A surface rich in lysine, arginine and histidine, with glutamates and hydrophobic residues scattered among them, asks a binder to match charges while shielding nonpolar groups from water. The site considered here, built mostly from helices and loops, belongs to the 2,4-dihydroxyhept-2-ene-1,7-dioic acid aldolase of Halotalea alkalilenta, and the binder is an antibody Fv. All structures and outcomes come from prediction rather than measurement, and real binding may differ.

Target sequence: MPVSHALTSTTNPELVINKLKRHWAHKENLTLSEHTDGLLIQFSRGRCLLTTQGNTLVAQLDSDDEAAHGHLETVMKEHLERFSPRDETLVLEWRRG

Starting Fv: VH: QVQLQQSGAELMKPGASVKISCKATGYTNDYPALAWVKQRPGHGLEWIGEINPFIGLINYNEKFKGKATFTADTSSNTAYMQLSSLTSEDSAVYYCARARIKYGALDYWGQGTTLTVSS VL: DIQMTQTTSSLSASLGDRVTISCRASQDIEDYLNWYQQKPDGTVKLLIYYTSKLHSGVPSRFSGSGSGTDYSLTISNLEQEDIATYFCQQTDLYPFTFGGGTKLEIK

Numbering is sequential along each chain. At the start, CDR-H2 of VH lies against target K27, F43 and the helix carrying H71, CDR-H3 reaches target E78 and R82, and VL faces target K19, R22, H23 and R82. Each mutant is compared with the baseline, the best design so far.

Replacing Y with R at position 94 of VL, in CDR-L3, is predicted to impair binding. The tyrosine rests against target H23 and hydrogen bonds to target K27, whereas the mutant has no reliable docked position. Losing the ring and bringing a positive charge near a lysine may both contribute.

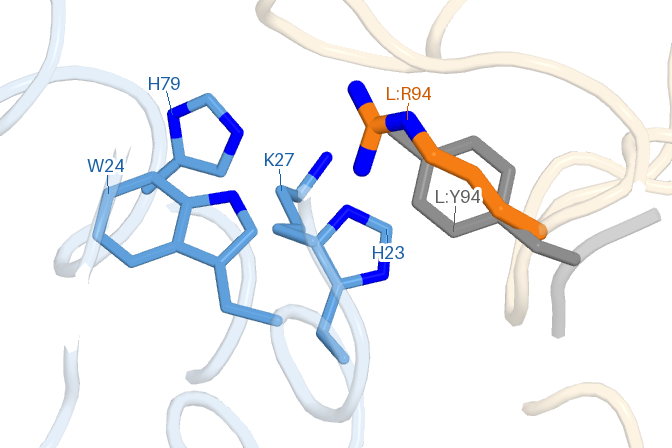
VL Y to R at position 94 beside target H23, W24, K27 and H79, with the old side chain gray, the new one orange and target residues blue. Here and below, any dashes link polar atoms that lie close in one sampled model; only those that persist from model to model count as bonds in the text.

With L to E at position 57 of VH, in CDR-H2, predicted affinity rises sharply. The leucine lies against target K27, L30 and F43. The glutamate keeps the F43 contact and adds a hydrogen bond to the backbone of target S44. Its neighbours adjust: VH G56 switches its backbone hydrogen bond from target N29 to S44, and VH I58 takes up N29. These bonds appear to outweigh some lost packing, including VH I55 on target V75, and the approach of VH E62 to the like-charged target E28. This mutant becomes the baseline.

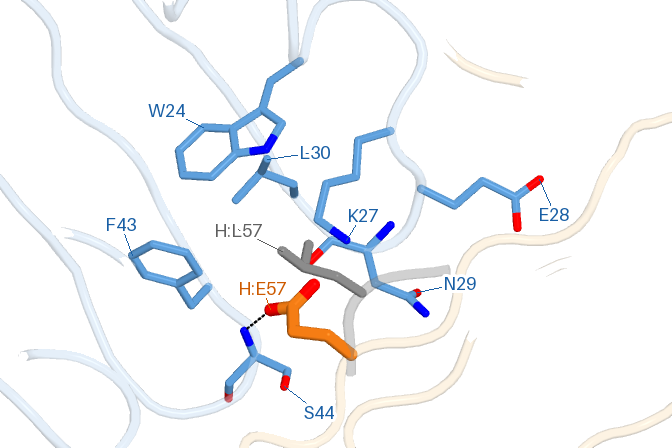
VH L to E at position 57, with target W24, K27, E28, N29, L30, F43 and S44.

Changing D to I at position 92 of VL makes computed binding go down. This CDR-L3 aspartate forms a salt bridge with target R22 and a backbone hydrogen bond to target H23, while isoleucine holds no lasting contact. VL L93 also leaves target R22 and VH K102 leaves target R82, suggesting that the aspartate steadies more than its own corner.

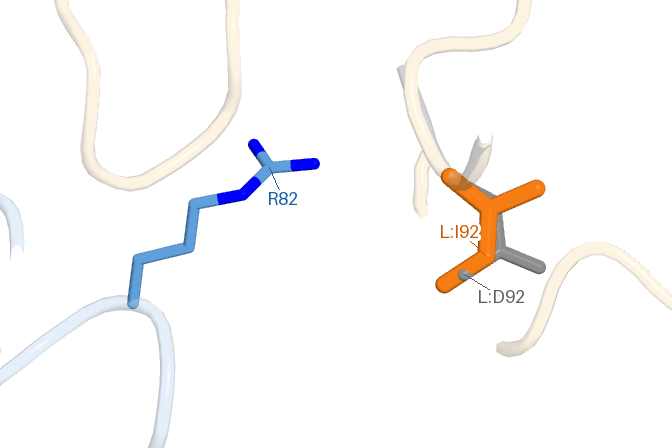
VL D to I at position 92 near target R82, with the old binder laid onto the new pose.

The replacement of R by V at position 100 of VH comes out ahead in the prediction. Neither side chain at this CDR-H3 position touches the target consistently, so the contacts do not explain the gain. An effect on loop shape or overall charge is possible. The valine is carried into the baseline.

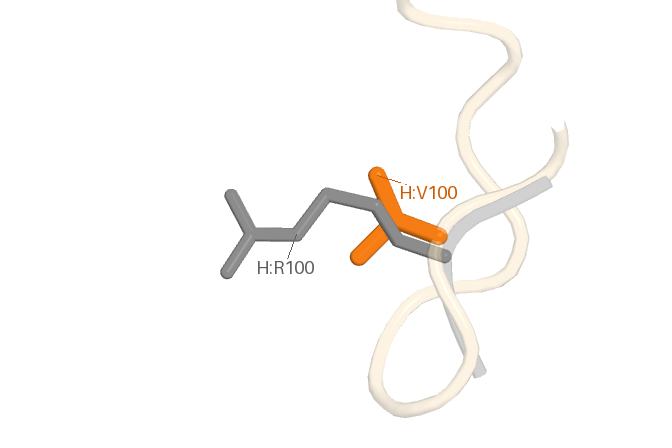
VH R to V at position 100, with no target residue close enough to be drawn.

D to L at position 92 of VL is expected to reduce affinity greatly. The bonds to target R22 and H23 give way to a glancing contact with target R82, and the Fv shifts. VH F54 gains packing on target R45, A68 and L72, but VH F54 and I55 lose their backbone hydrogen bonds to target R45 and S44. The new packing does not seem to make up for the lost polar anchors.

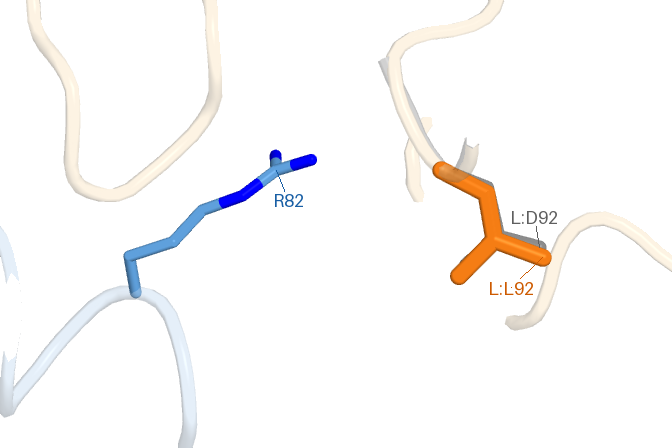
VL D to L at position 92 near target R82, with the old binder superimposed on the new pose.

When D becomes N at position 92 of VL, predicted affinity falls steeply. Asparagine has nearly the shape of aspartate and can still hydrogen bond, yet it cannot form the salt bridge to target R22, and the model finds no convincing placement for the Fv. This points to the negative charge as the feature that matters.

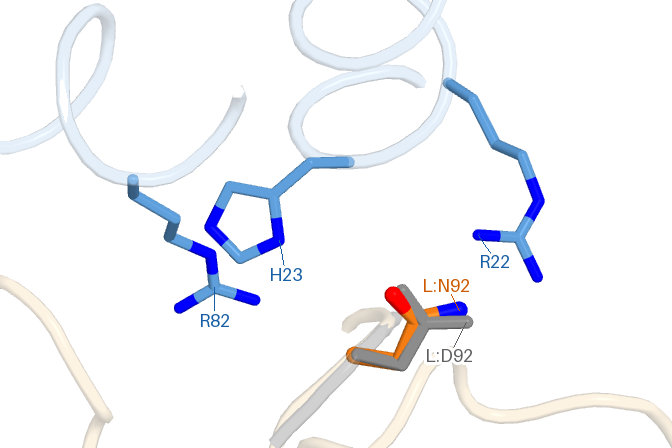
VL D to N at position 92, with the mutant laid onto the earlier pose beside target R22, H23 and R82.

Swapping I for L at position 58 of VH leaves computed binding about the same. Both residues hydrogen bond to target N29 through the CDR-H2 backbone, an interaction that probably cares little about where the side chain branches. The baseline keeps isoleucine.

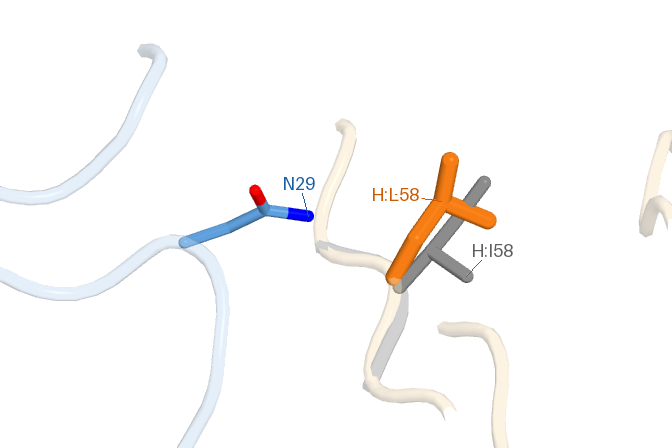
VH I to L at position 58, next to target N29.

E to D at position 30 of VL, in CDR-L1, makes little difference to predicted affinity. The shorter acid still forms the salt bridge with target K19, perhaps because a flexible lysine can adjust its reach. Glutamate stays in the baseline.

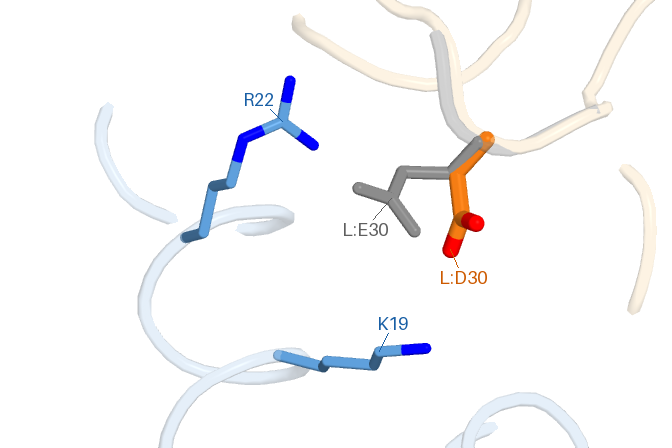
VL E to D at position 30, with target K19 and R22.

The mutant with Y to H at position 94 of VL comes out far behind in the prediction. In the current baseline the tyrosine lies against target H26 and K27, but with histidine the docking becomes uncertain. A smaller, more polar ring apparently cannot provide the same support.

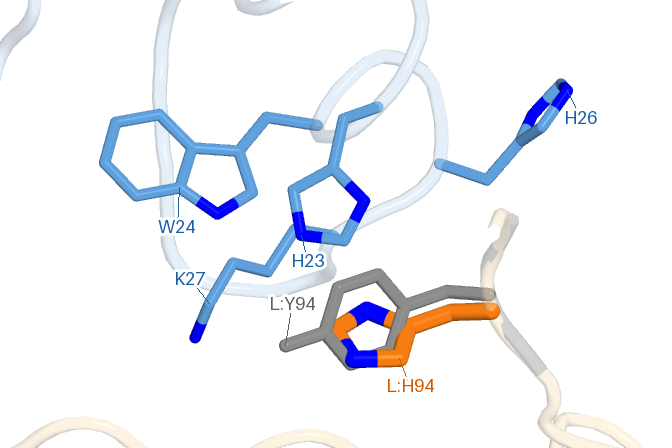
VL Y to H at position 94, with the mutant placed on the earlier pose beside target H23, W24, H26 and K27.

Computed binding goes down with F to L at position 96 of VL. This CDR-L3 phenylalanine packs against target H23, and leucine has no stable contact, although VH I101 picks up one with target H79. The histidine probably benefits from the reach and flat face of an aromatic partner.

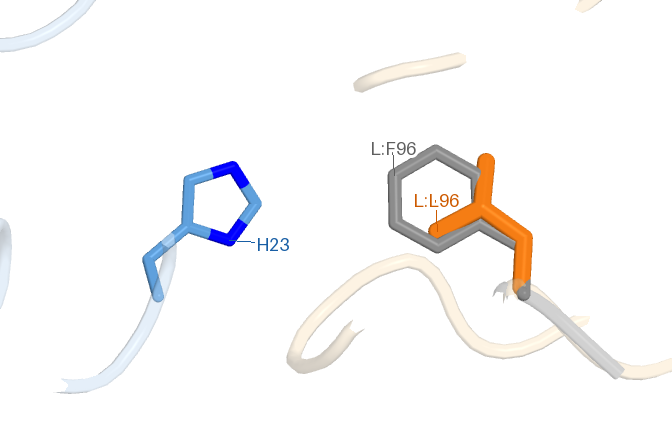
VL F to L at position 96, beside target H23.

Turning D into K at position 92 of VL is predicted to impair binding severely. In place of the bonds to target R22 and H23, the lysine only brushes target R82. The Fv moves, bringing VH N29 onto target G70 and T74 and breaking the backbone bonds of VH F54 and I55 to target R45 and S44. Repulsion may add to the damage, but the common thread with isoleucine, leucine and asparagine is the missing carboxylate.

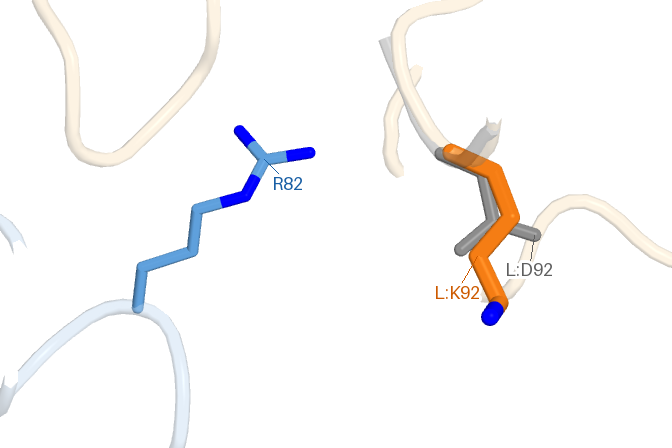
VL D to K at position 92 near target R82, with the old binder overlaid on the new pose.

For Y to F at position 94 of VL, predicted affinity falls a long way. Only the hydroxyl is removed, yet the ring leaves target H26 and K27 and merely grazes target H23 and W24. The hydroxyl may help seat the ring, though the current baseline shows no steady hydrogen bond from it that would explain so large a loss.

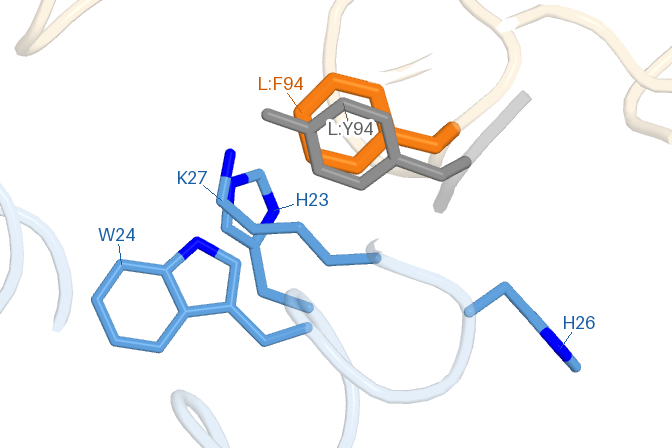
VL Y to F at position 94, among target H23, W24, H26 and K27.

Y to T at position 94 of VL is expected to reduce affinity substantially. Threonine has a hydroxyl but is probably too short to cover target H26 and K27, and no dependable pose emerges. Together with arginine, histidine and phenylalanine, it suggests that this position needs the full ring and the hydroxyl at its tip.

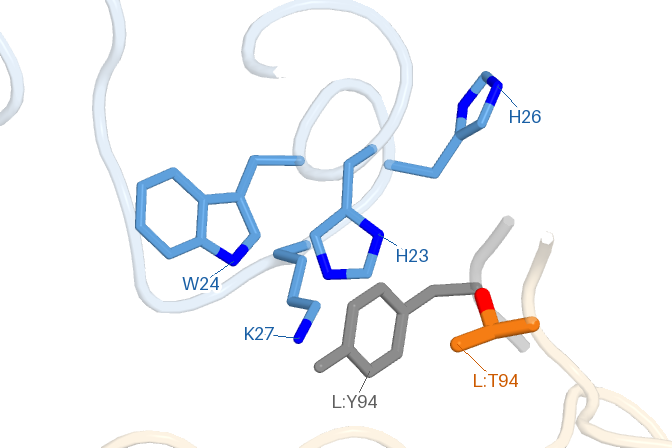
VL Y to T at position 94, with target H23, W24, H26 and K27.

Exchanging F for T at position 54 of VH sends computed binding far down. This CDR-H2 phenylalanine leans on target H71 while its backbone hydrogen bonds to target R45, and the mutant cannot be placed with confidence. Threonine has the same backbone atoms, so the likely loss is the ring, which may hold the loop where that bond can form.

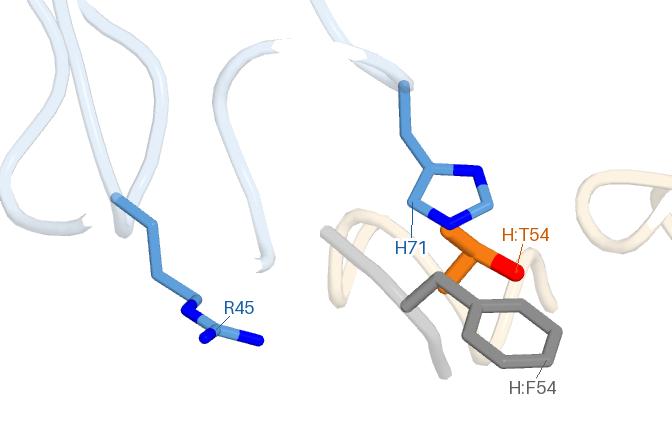
VH F to T at position 54, with the mutant laid onto the earlier pose beside target R45 and H71.

The replacement of K by L at position 102 of VH comes out well behind in the prediction. The CDR-H3 lysine lies along target E78 and R82, with a backbone hydrogen bond to the latter. Leucine leaves the binding mode unresolved. A long, flexible chain with a positive tip plausibly suits the glutamates of this helix better than a branched hydrocarbon.

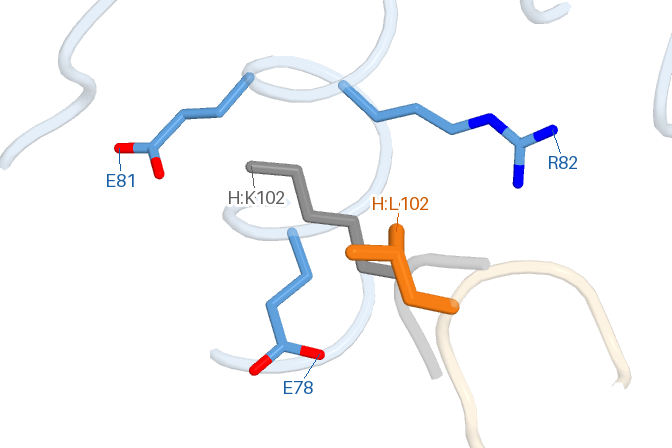
VH K to L at position 102, with target E78, E81 and R82.

Predicted affinity drops heavily with L to E at position 93 of VL. This CDR-L3 leucine packs against target R22, but the glutamate finds no lasting partner. The Fv shifts, and although VH I55 gains target F43 and V75, the backbone bonds of VH F54 and I55 to target R45 and S44 are lost. An arginine offers a hydrocarbon stem as well as a charge, and this position seems to need nonpolar contact.

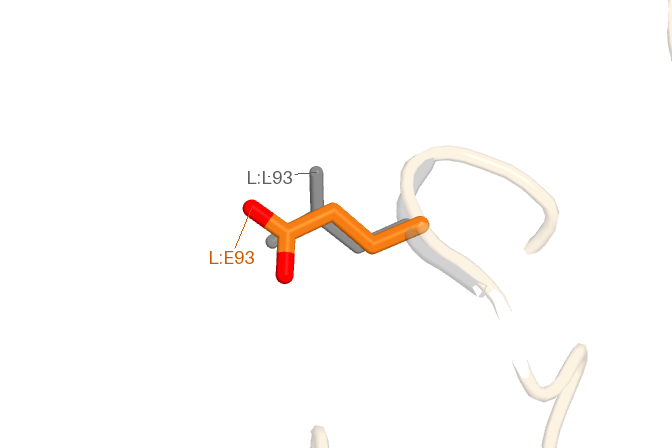
VL L to E at position 93, with the old binder laid onto the new pose and no target residue near enough to draw.

G to N at position 56 of VH is predicted to improve binding. The backbone hydrogen bond to target S44 survives, and the new side chain rests against target R45. VH I55 also gains contact with target A68, and VL E30 with target R22. Asparagine tolerates many of the backbone angles glycine adopts, which may let it add contact without straining CDR-H2. It joins the baseline.

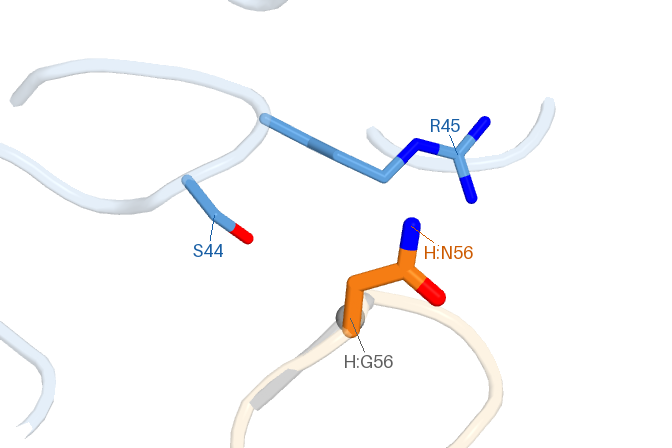
VH G to N at position 56, beside target S44 and R45.

With I to F at position 101 of VH, computed binding goes down sharply. The CDR-H3 isoleucine touches target E78, while phenylalanine spreads across target T74, V75, E78 and H79, and VH K102 gains a salt bridge to target E81. Elsewhere, however, VH E57 loses target F43, VL Y32 loses a hydrogen bond to target R82, and VL Y94 loses target H26. The larger ring may win local contact at the expense of the overall fit.

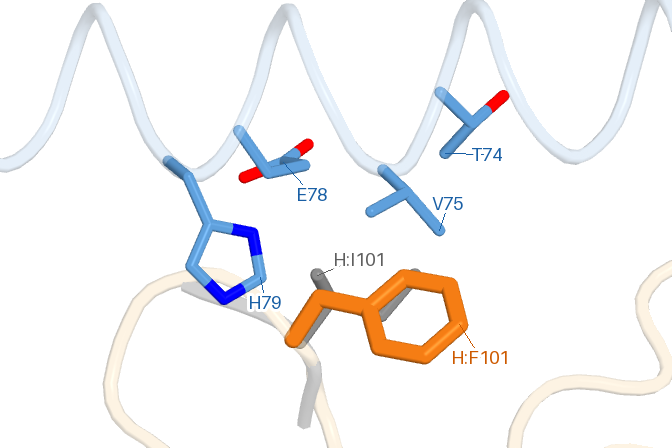
VH I to F at position 101, with target T74, V75, E78 and H79.

The best design carries three replacements, all in VH: G to N at position 56, L to E at position 57 and R to V at position 100. It comes out far ahead of the starting Fv in the prediction, with a confidently modelled interface.

Final Fv: VH: QVQLQQSGAELMKPGASVKISCKATGYTNDYPALAWVKQRPGHGLEWIGEINPFINEINYNEKFKGKATFTADTSSNTAYMQLSSLTSEDSAVYYCARAVIKYGALDYWGQGTTLTVSS VL: DIQMTQTTSSLSASLGDRVTISCRASQDIEDYLNWYQQKPDGTVKLLIYYTSKLHSGVPSRFSGSGSGTDYSLTISNLEQEDIATYFCQQTDLYPFTFGGGTKLEIK

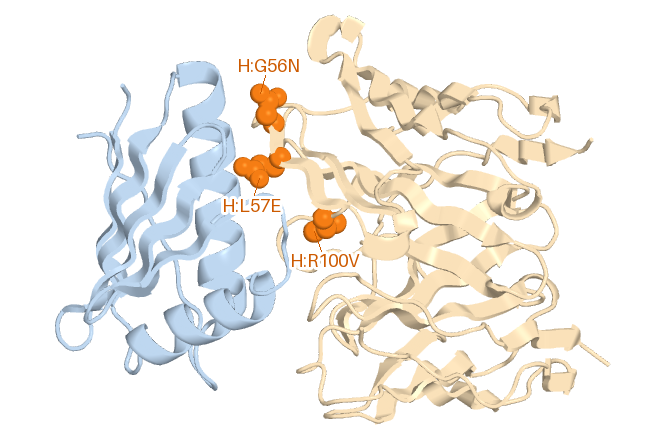
The whole final complex, with the target pale blue, the binder pale orange and the side chains that differ from the start as orange spheres.

Against this target, the predictions favor a CDR-H2 that combines hydrogen bonding with packing. VH E57 bonds to target N29 and S44 while touching F43, VH N56 lies against target R45, and the aromatic VH F54 meets target H71. In CDR-H3 they favor valine over arginine at VH 100, the moderate bulk of isoleucine at VH 101 and lysine at VH 102, the last two lying along the target helix that carries E78 and R82.

On VL, the predictions favor an acid at position 92 for target R22, a nonpolar side chain at 93, tyrosine at 94 for target H26 and K27, and an aromatic ring at 96 for target H23. Either acid serves at VL 30, and either isoleucine or leucine at VH 58. They argue against removing the charge at VL 92, adding one at VL 93, replacing the aromatic anchors, or adding bulk at VH 101 that disturbs contacts elsewhere.